The target is copper resistance protein NlpE from Pasteurellaceae: MKKLTLIALATILSACSMLQQKTVSGTYQGTLPCADCEKIEAKLELNNDGTYQYSTIYHKNKEQHPFIEKGTYSWDANKSGVIRLINSDNIAIKVADTYAEFCDASGNTINSKKLNYKLQKVVQ

The starting nanobody, numbered sequentially along its chain, is: QLQLVESGGGLVQAGGSMRLSCAASRNFSLYSVGWHRQAPGKQRELVAKIFRTITDYADSVKGRFTISRDNTKNTVYLQMNSLKVEDTAVYYCAAVYLDPDLTYWGQGTQVTVSS

Structure prediction before any mutation:
Amino acid sequence: MKKLTLIALATILSACSMLQQKTVSGTYQGTLPCADCEKIEAKLELNNDGTYQYSTIYHKNKEQHPFIEKGTYSWDANKSGVIRLINSDNIAIKVADTYAEFCDASGNTINSKKLNYKLQKVVQ
Amino acid sequence: QLQLVESGGGLVQAGGSMRLSCAASRNFSLYSVGWHRQAPGKQRELVAKIFRTITDYADSVKGRFTISRDNTKNTVYLQMNSLKVEDTAVYYCAAVYLDPDLTYWGQGTQVTVSS
């Protein structure tokens, strides 16, 4: 009885880890605020293998400046639902069912009255 | 938190050169980083800024000052050539990412240009 309960718990924990990884995978798109430009058009692709691509277009002085960041992401050790883009300044992103929200350097959501930090998940 | 520390200031003769450094406490390659200066009795003004490879300069320093960054050292530089007495100020490093209201500032470094 107790040994079977421990085995069942172990398999449930493994499944939750796999589901959690799969839940965050997808493409997230939107417009982010820009401190020194007009806007940032952003696309964040999170892959099942733990890799990402973060594509941005900075709109500045009526010019467009595209950038691509690639690397691996991992879960933040202390903030539930938060990932870190390891190769992109360890940027913290809170991933919810329908959006990815850019956080401050500590991994906390930015409580702005005026500005949107969410990229919406693309529904296929 | 992001912390910034400026260095390299001091006394220099007019016409001379000086290089300022702004060292960050962590990677900040995606941050827009600027040098600002404040002369006695004046408002703080933007001097130069860098985002990725994109640079902007105040008209008063174009052709004399060069901003650059070395992401492997988490450092942004301001090379100041052909210095004028009017360049005398405290120079501050500032970094910002997405939120314009969350700008990180250093403590500043004094630059004094003597005639």
């Amino acid at each position: 009885m107790k040994k079977l309960t421990l085995i069942a718990l172990a398999t449930i924990l493994s499944a939750c880890s796999m589901l959690q990884q799969k839940t965050v995978s997808g493409t997230y798109q939107g417009t982010l605020p820009c401190a020194d430009c007009e806007k940032i058009e952003a696309k964040l692709e999170l892959n099942n293998d733990g890799t990402y691509q973060y594509s941005t277009i900075y709109h500045k002085n009526k010019e467009q400046h595209p950038f691509i960041e690639k690397g691996t992401y991992s879960w933040d050790a202390n903030k539930s639902g938060v990932i870190r883009l390891i190769n992109s300044d360890n940027i913290a992103i809170k991933v919810a069912d329908t959006y990815a929200e850019f956080c401050d350097a500590s991994g906390n959501t930015i409580n702005s009255k005026k500005l949107n930090y969410k990229l919406q998940k693309v529904v296929q | 938190q992001l912390q910034l520390v400026e260095s390299g200031g001091g006394l220099v003769q007019a016409g001379g050169s000086m290089r300022l450094s702004c060292a960050a406490s962590r990677n900040f390659s995606l941050y827009s980083v600027g040098w600002h200066r404040q002369a006695p009795g004046k408002q703080r003004e933007l001097v130069a800024k860098i985002f990725r490879t994109i640079t902007d300069y105040a008209d008063s320093v174009k052709g004399r000052f060069t901003i650059s960054r070395d992401n492997t050292k988490n450092t942004v530089y301001l090379q100041m050539n052909s210095l004028k007495v009017e360049d005398t100020a405290v120079y501050y490093c500032a970094a910002v990412y997405l939120d314009p209201d969350l700008t990180y500032w250093g403590q500043g470094t004094q630059v004094t240009v003597s005639s």

Every structure and every effect on binding described here comes from computation, not from experiment.

What is the verdict on changing the binder's aspartate 99 to glutamate? Neutral, by prediction. This CDR3 residue already rests against target Tyr117, and the longer side chain adds a hydrogen bond to it and reaches target Ile110, to no evident benefit. The starting design remains the parent sequence, the best so far and the basis for the next mutant.

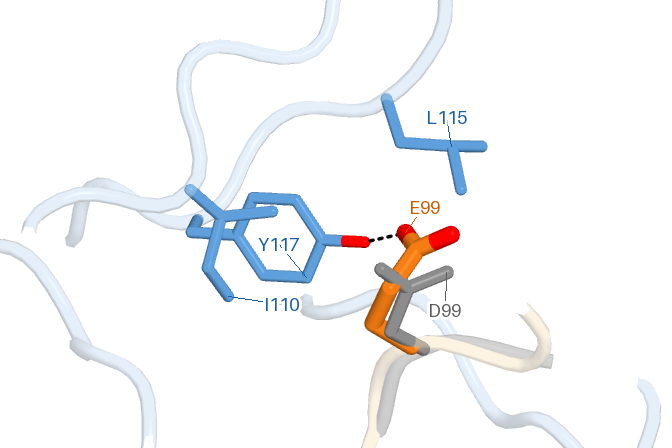
Aspartate 99 to glutamate beside Ile110, Leu115 and Tyr117, with the old side chain gray, the new one orange and target residues blue. The close-ups each come from a single predicted structure, whose polar contacts are dashed; some don't hold up in repeat predictions, and the text doesn't count them.

Does tyrosine 31 to aspartate compromise binding relative to the parent sequence? No, it is a predicted improvement and is carried forward. In CDR1, the tyrosine only grazes target Asp89 and Ala105. The aspartate puts a negative charge near Asp89, and binder Tyr97 loses its hydrogen bond to target Tyr54, so the contacts do not explain the gain.

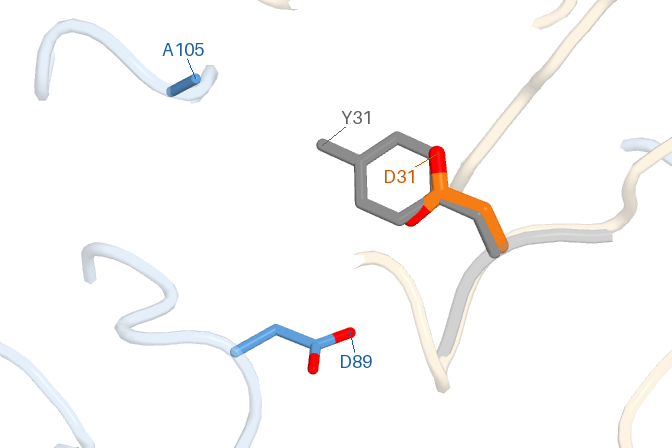
Tyrosine 31 to aspartate, with target Asp89 and Ala105.

Does the aspartate 99 to phenylalanine mutant retain less affinity than the parent sequence? No, its modelled affinity is about the same, and Asp99 stays. The ring trades a hydrogen bond to target Tyr117 for wider packing on Leu32, Pro33, Phe102 and Ile110. Losses elsewhere, including binder Val96 against target Ala35, may offset this.

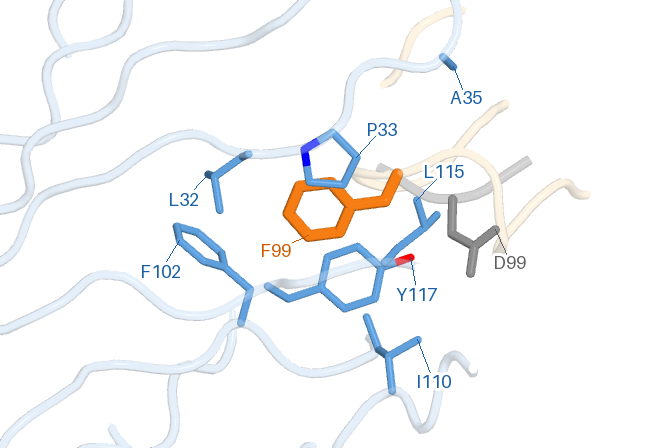
Aspartate 99 to phenylalanine, with target Leu32, Pro33, Phe102, Ile110 and Tyr117.

How does asparagine 27 to arginine fare? It is computed to be neutral and is not kept. Both side chains lie against target Asp89 from CDR1, and the arginine's extra hydrogen bond to the backbone of target Ile86 seems to add little.

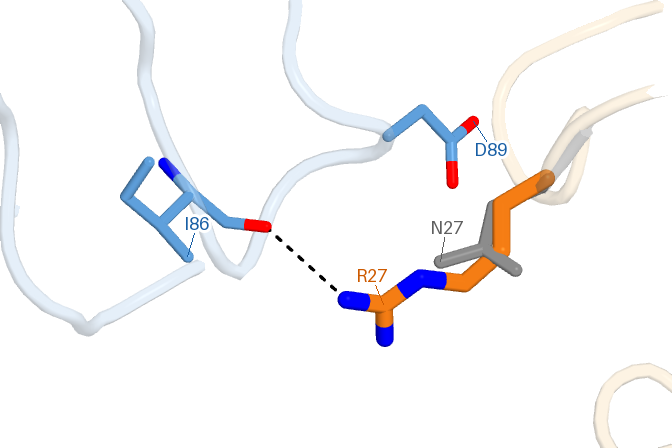
Asparagine 27 to arginine, with target Ile86 and Asp89.

Does leucine 30 to isoleucine weaken binding? Yes, severely in the prediction, so Leu30 stays. This CDR1 position keeps its backbone hydrogen bond to target Asp89 and its packing on Asp89 and Ile91, but no longer meets Ser88. Branching next to the backbone may fit poorly here, though the contact change is small for so large a drop.

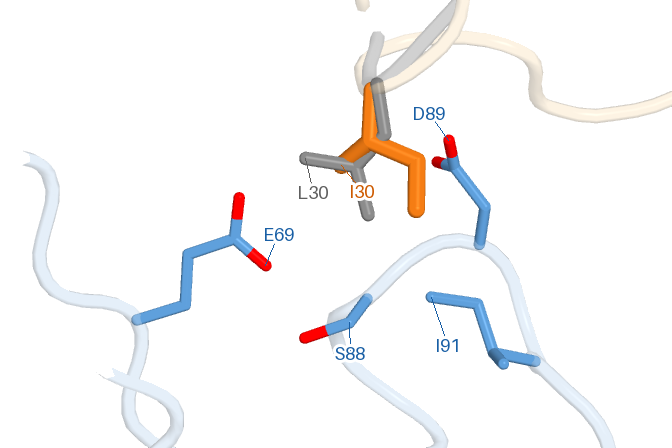
Leucine 30 to isoleucine, with target Ser88, Asp89 and Ile91.

Is affinity lower with aspartate 31 to asparagine? No, it is expected to be about equal, and Asp31 remains. The amide removes the like-charge pairing with target Asp89 and hardly contacts it, which suggests that the repulsion costs little.

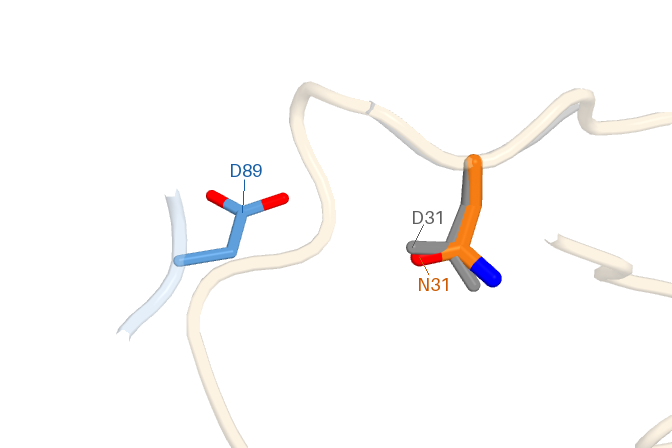
Aspartate 31 to asparagine, with target Asp89.

What is the verdict on serine 32 to arginine together with leucine 98 to tyrosine? Highly detrimental, by prediction, and neither is kept. In the parent sequence, Ser32 of CDR1 hydrogen-bonds to target Asp36, while Leu98 of CDR3 sits against target Phe102 and Tyr117. The mutant cannot be placed reliably on the target, so its contacts are unknown and neither mutation can be singled out.

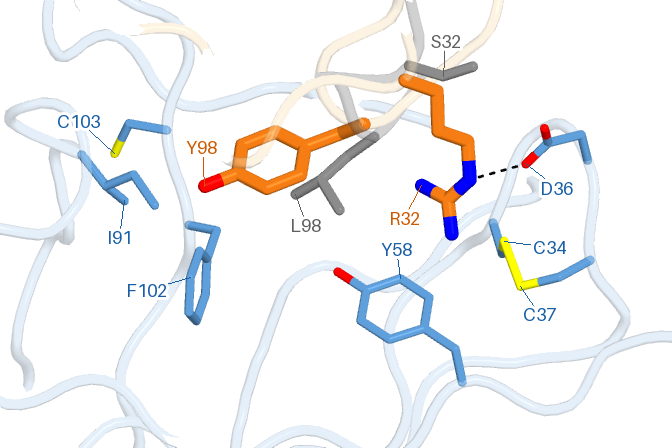
Serine 32 to arginine and leucine 98 to tyrosine, with target Asp36, Tyr58, Ile91 and Phe102.

Do leucine 30 to proline and isoleucine 54 to glycine together compromise binding? Yes, predicted binding falls steeply, and the parent sequence stands. Leu30 lies against target Ser88, Asp89 and Ile91, and Ile54 of CDR2 against target His65, but the mutant has no dependable modelled arrangement to compare. Proline constrains the backbone and glycine removes a side chain, so either could contribute.

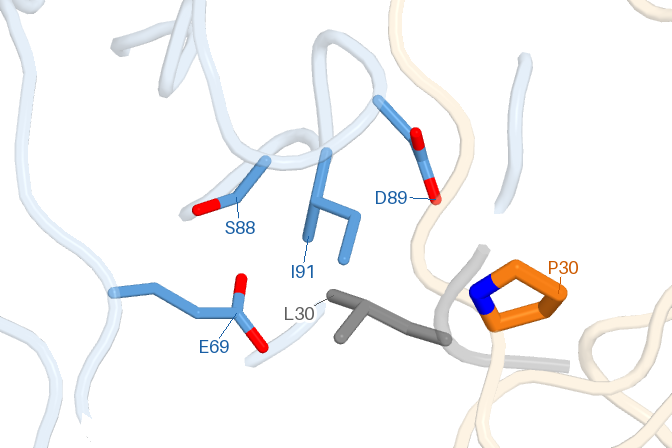
Leucine 30 to proline, with target Ser88, Asp89 and Ile91.

Does the serine 32 to glutamate mutant retain less affinity? Yes, it is computed to retain less, so Ser32 stays. A small hydroxyl that hydrogen-bonds to target Asp36 gives way to a carboxylate beside that same acid, probably turning attraction into repulsion.

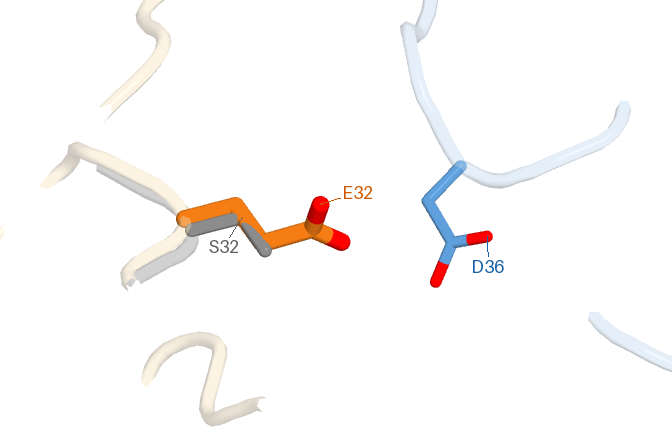
Serine 32 to glutamate, with target Asp36.

How does serine 29 to alanine fare alongside leucine 30 to arginine? The pair is predicted to be beneficial, and both enter the parent sequence. Ala29 gives up the serine's hydrogen bonds to target Asp89. Arg30 preserves the packing on target Ser88, Asp89 and Ile91 and adds salt bridges to Glu69 and Asp89, while binder Phe51 gains contact with target Cys34, Asp36 and Cys37. A long, positive side chain plausibly suits this acidic patch, although this mutant does not separate the two mutations.

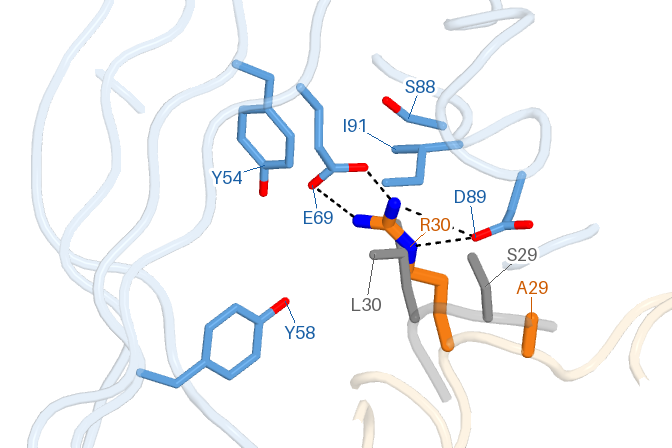
Serine 29 to alanine and leucine 30 to arginine, with target Glu69, Ser88, Asp89 and Ile91.

Does arginine 52 to phenylalanine compromise binding? No, in the model it roughly matches the parent sequence, which keeps Arg52. This CDR2 position loses a salt bridge to target Glu69 and a hydrogen bond to Tyr58, but the ring still meets Tyr58 and Phe67 and adds His65. Aromatic packing may compensate, though the whole binder also shifts.

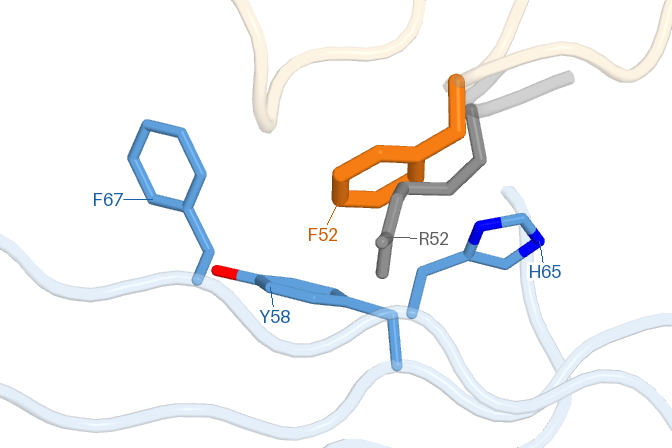
Arginine 52 to phenylalanine, with the old binder overlaid on the new pose beside target Tyr58, His65 and Phe67.

Is affinity lower with tyrosine 97 to phenylalanine plus leucine 98 to asparagine? Yes, predicted affinity drops, and both are set aside. Either ring at binder position 97 touches target Asp104, whereas Asn98 loses the leucine's contact with target Phe102 and its backbone hydrogen bond to Tyr117. Binder Pro100 also leaves target Ala35 and Leu115. A polar residue on a hydrophobic patch is a likely cause, but it is not tested alone.

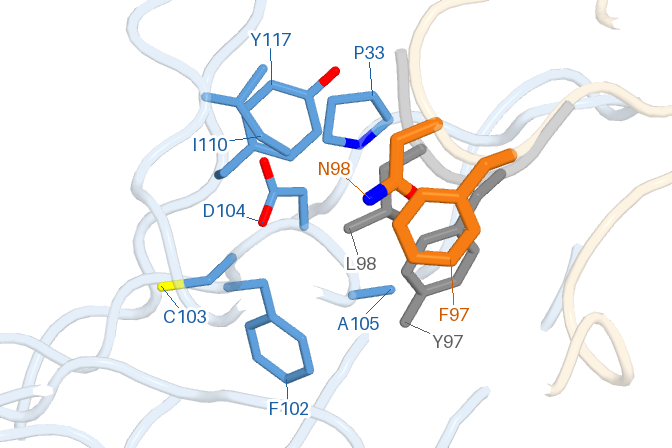
Tyrosine 97 to phenylalanine and leucine 98 to asparagine, with target Phe102, Asp104, Ile110 and Tyr117.

What is the verdict on arginine 30 to isoleucine? Strongly detrimental, as computed, so Arg30 stays. The salt bridges to target Glu69 and Asp89 vanish, as does contact with Ser88, although a backbone hydrogen bond to Asp89 returns. Isoleucine also falls far short of leucine here, so shape probably matters as well as charge.

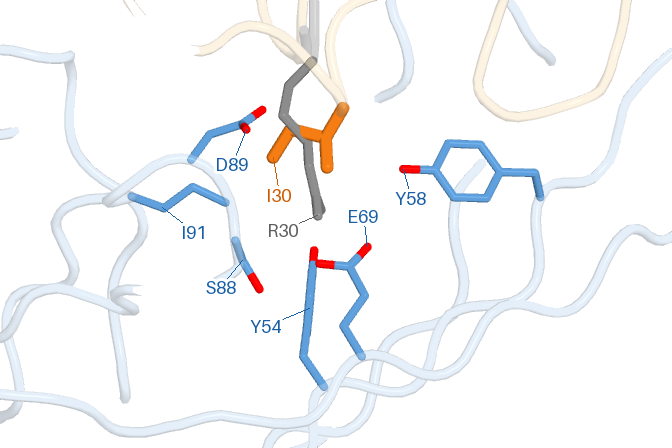
Arginine 30 to isoleucine, with target Glu69, Ser88, Asp89 and Ile91.

Does leucine 98 to tryptophan weaken binding? No, it improves predicted binding and joins the parent sequence. Trp98 keeps the contacts with target Phe102, Ile110 and Tyr117, extends to Leu32 and Ile40, and hydrogen-bonds to the backbone of Cys103. The large indole appears to fill this hydrophobic pocket more completely while also offering a hydrogen bond donor.

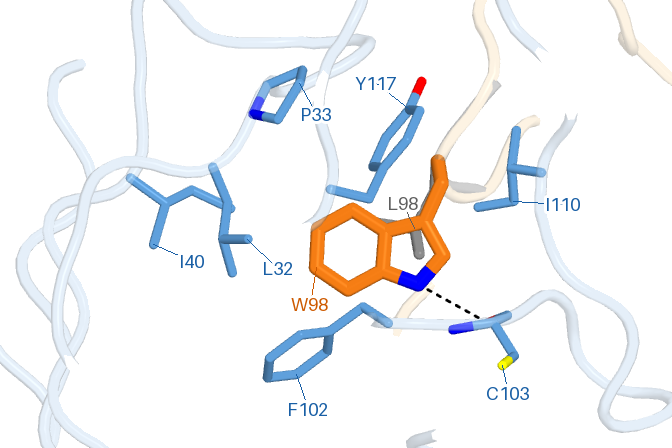
Leucine 98 to tryptophan, with target Leu32, Ile40, Phe102, Cys103, Ile110 and Tyr117.

Does the phenylalanine 51 to leucine mutant retain less affinity? No, it is expected to retain about the same, and Phe51 stays. Leucine at this CDR2 position loses target Cys34 but still lies against Asp36, Cys37 and Tyr58, so an aromatic ring seems dispensable.

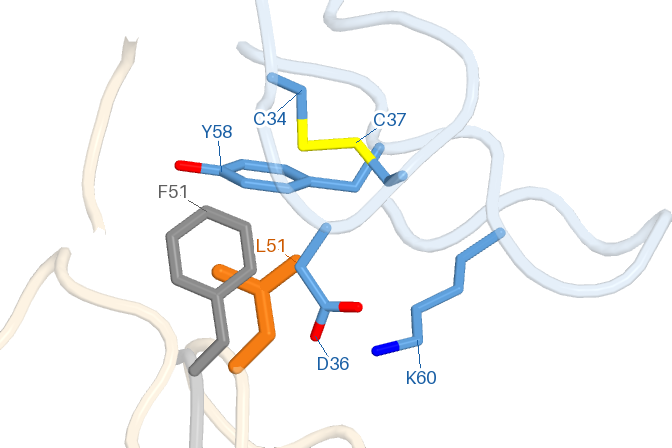
Phenylalanine 51 to leucine, with target Cys34, Asp36, Cys37 and Tyr58.

How does alanine 29 to serine fare with phenylalanine 51 to leucine? The prediction is neutral, and neither is adopted. Ser29 regains a hydrogen bond to target Asp89, and Leu51 again misses target Cys34. Since Leu51 alone is also neutral, position 29 seems to matter little, which points to Arg30 as the source of the earlier paired gain.

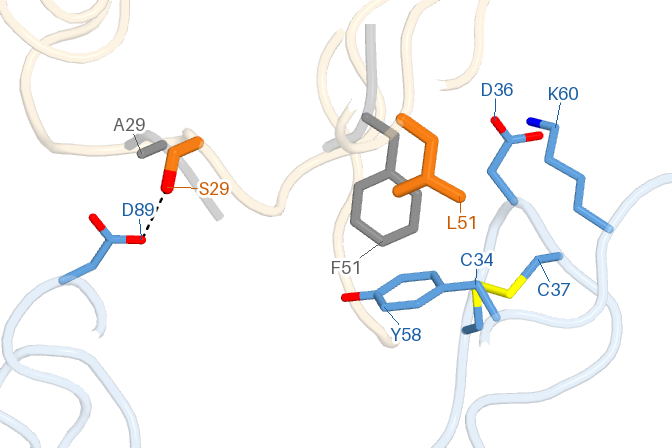
Alanine 29 to serine and phenylalanine 51 to leucine, with target Cys34, Asp36, Tyr58 and Asp89.

Which design is best overall? The one carrying Ala29, Arg30, Asp31 and Trp98, predicted to bind far better than the start: QLQLVESGGGLVQAGGSMRLSCAASRNFARDSVGWHRQAPGKQRELVAKIFRTITDYADSVKGRFTISRDNTKNTVYLQMNSLKVEDTAVYYCAAVYWDPDLTYWGQGTQVTVSS

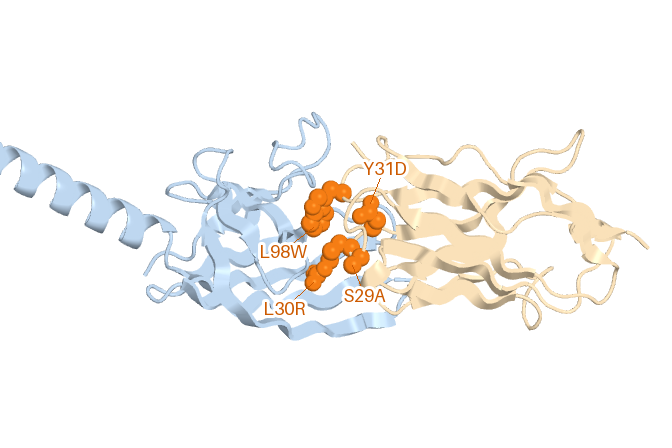
The final complex, with the target pale blue, the binder pale orange and the side chains that differ from the start as orange spheres.

What does this target want from a binder? The predictions favor arginine at binder position 30, bridging target Glu69 and Asp89, and tryptophan at 98, among target Leu32, Ile40, Phe102, Ile110 and Tyr117. They also favor a small hydrogen bond donor, serine, at 32 facing target Asp36, and aspartate or asparagine over tyrosine at 31, for unclear reasons. Binder positions 27, 29, 51, 52 and 99 tolerate the alternatives tried, and extra contacts there bring no clear gain. The predictions argue against isoleucine at 30 and glutamate at 32, and against the pairs Arg32 with Tyr98, Pro30 with Gly54, and Phe97 with Asn98.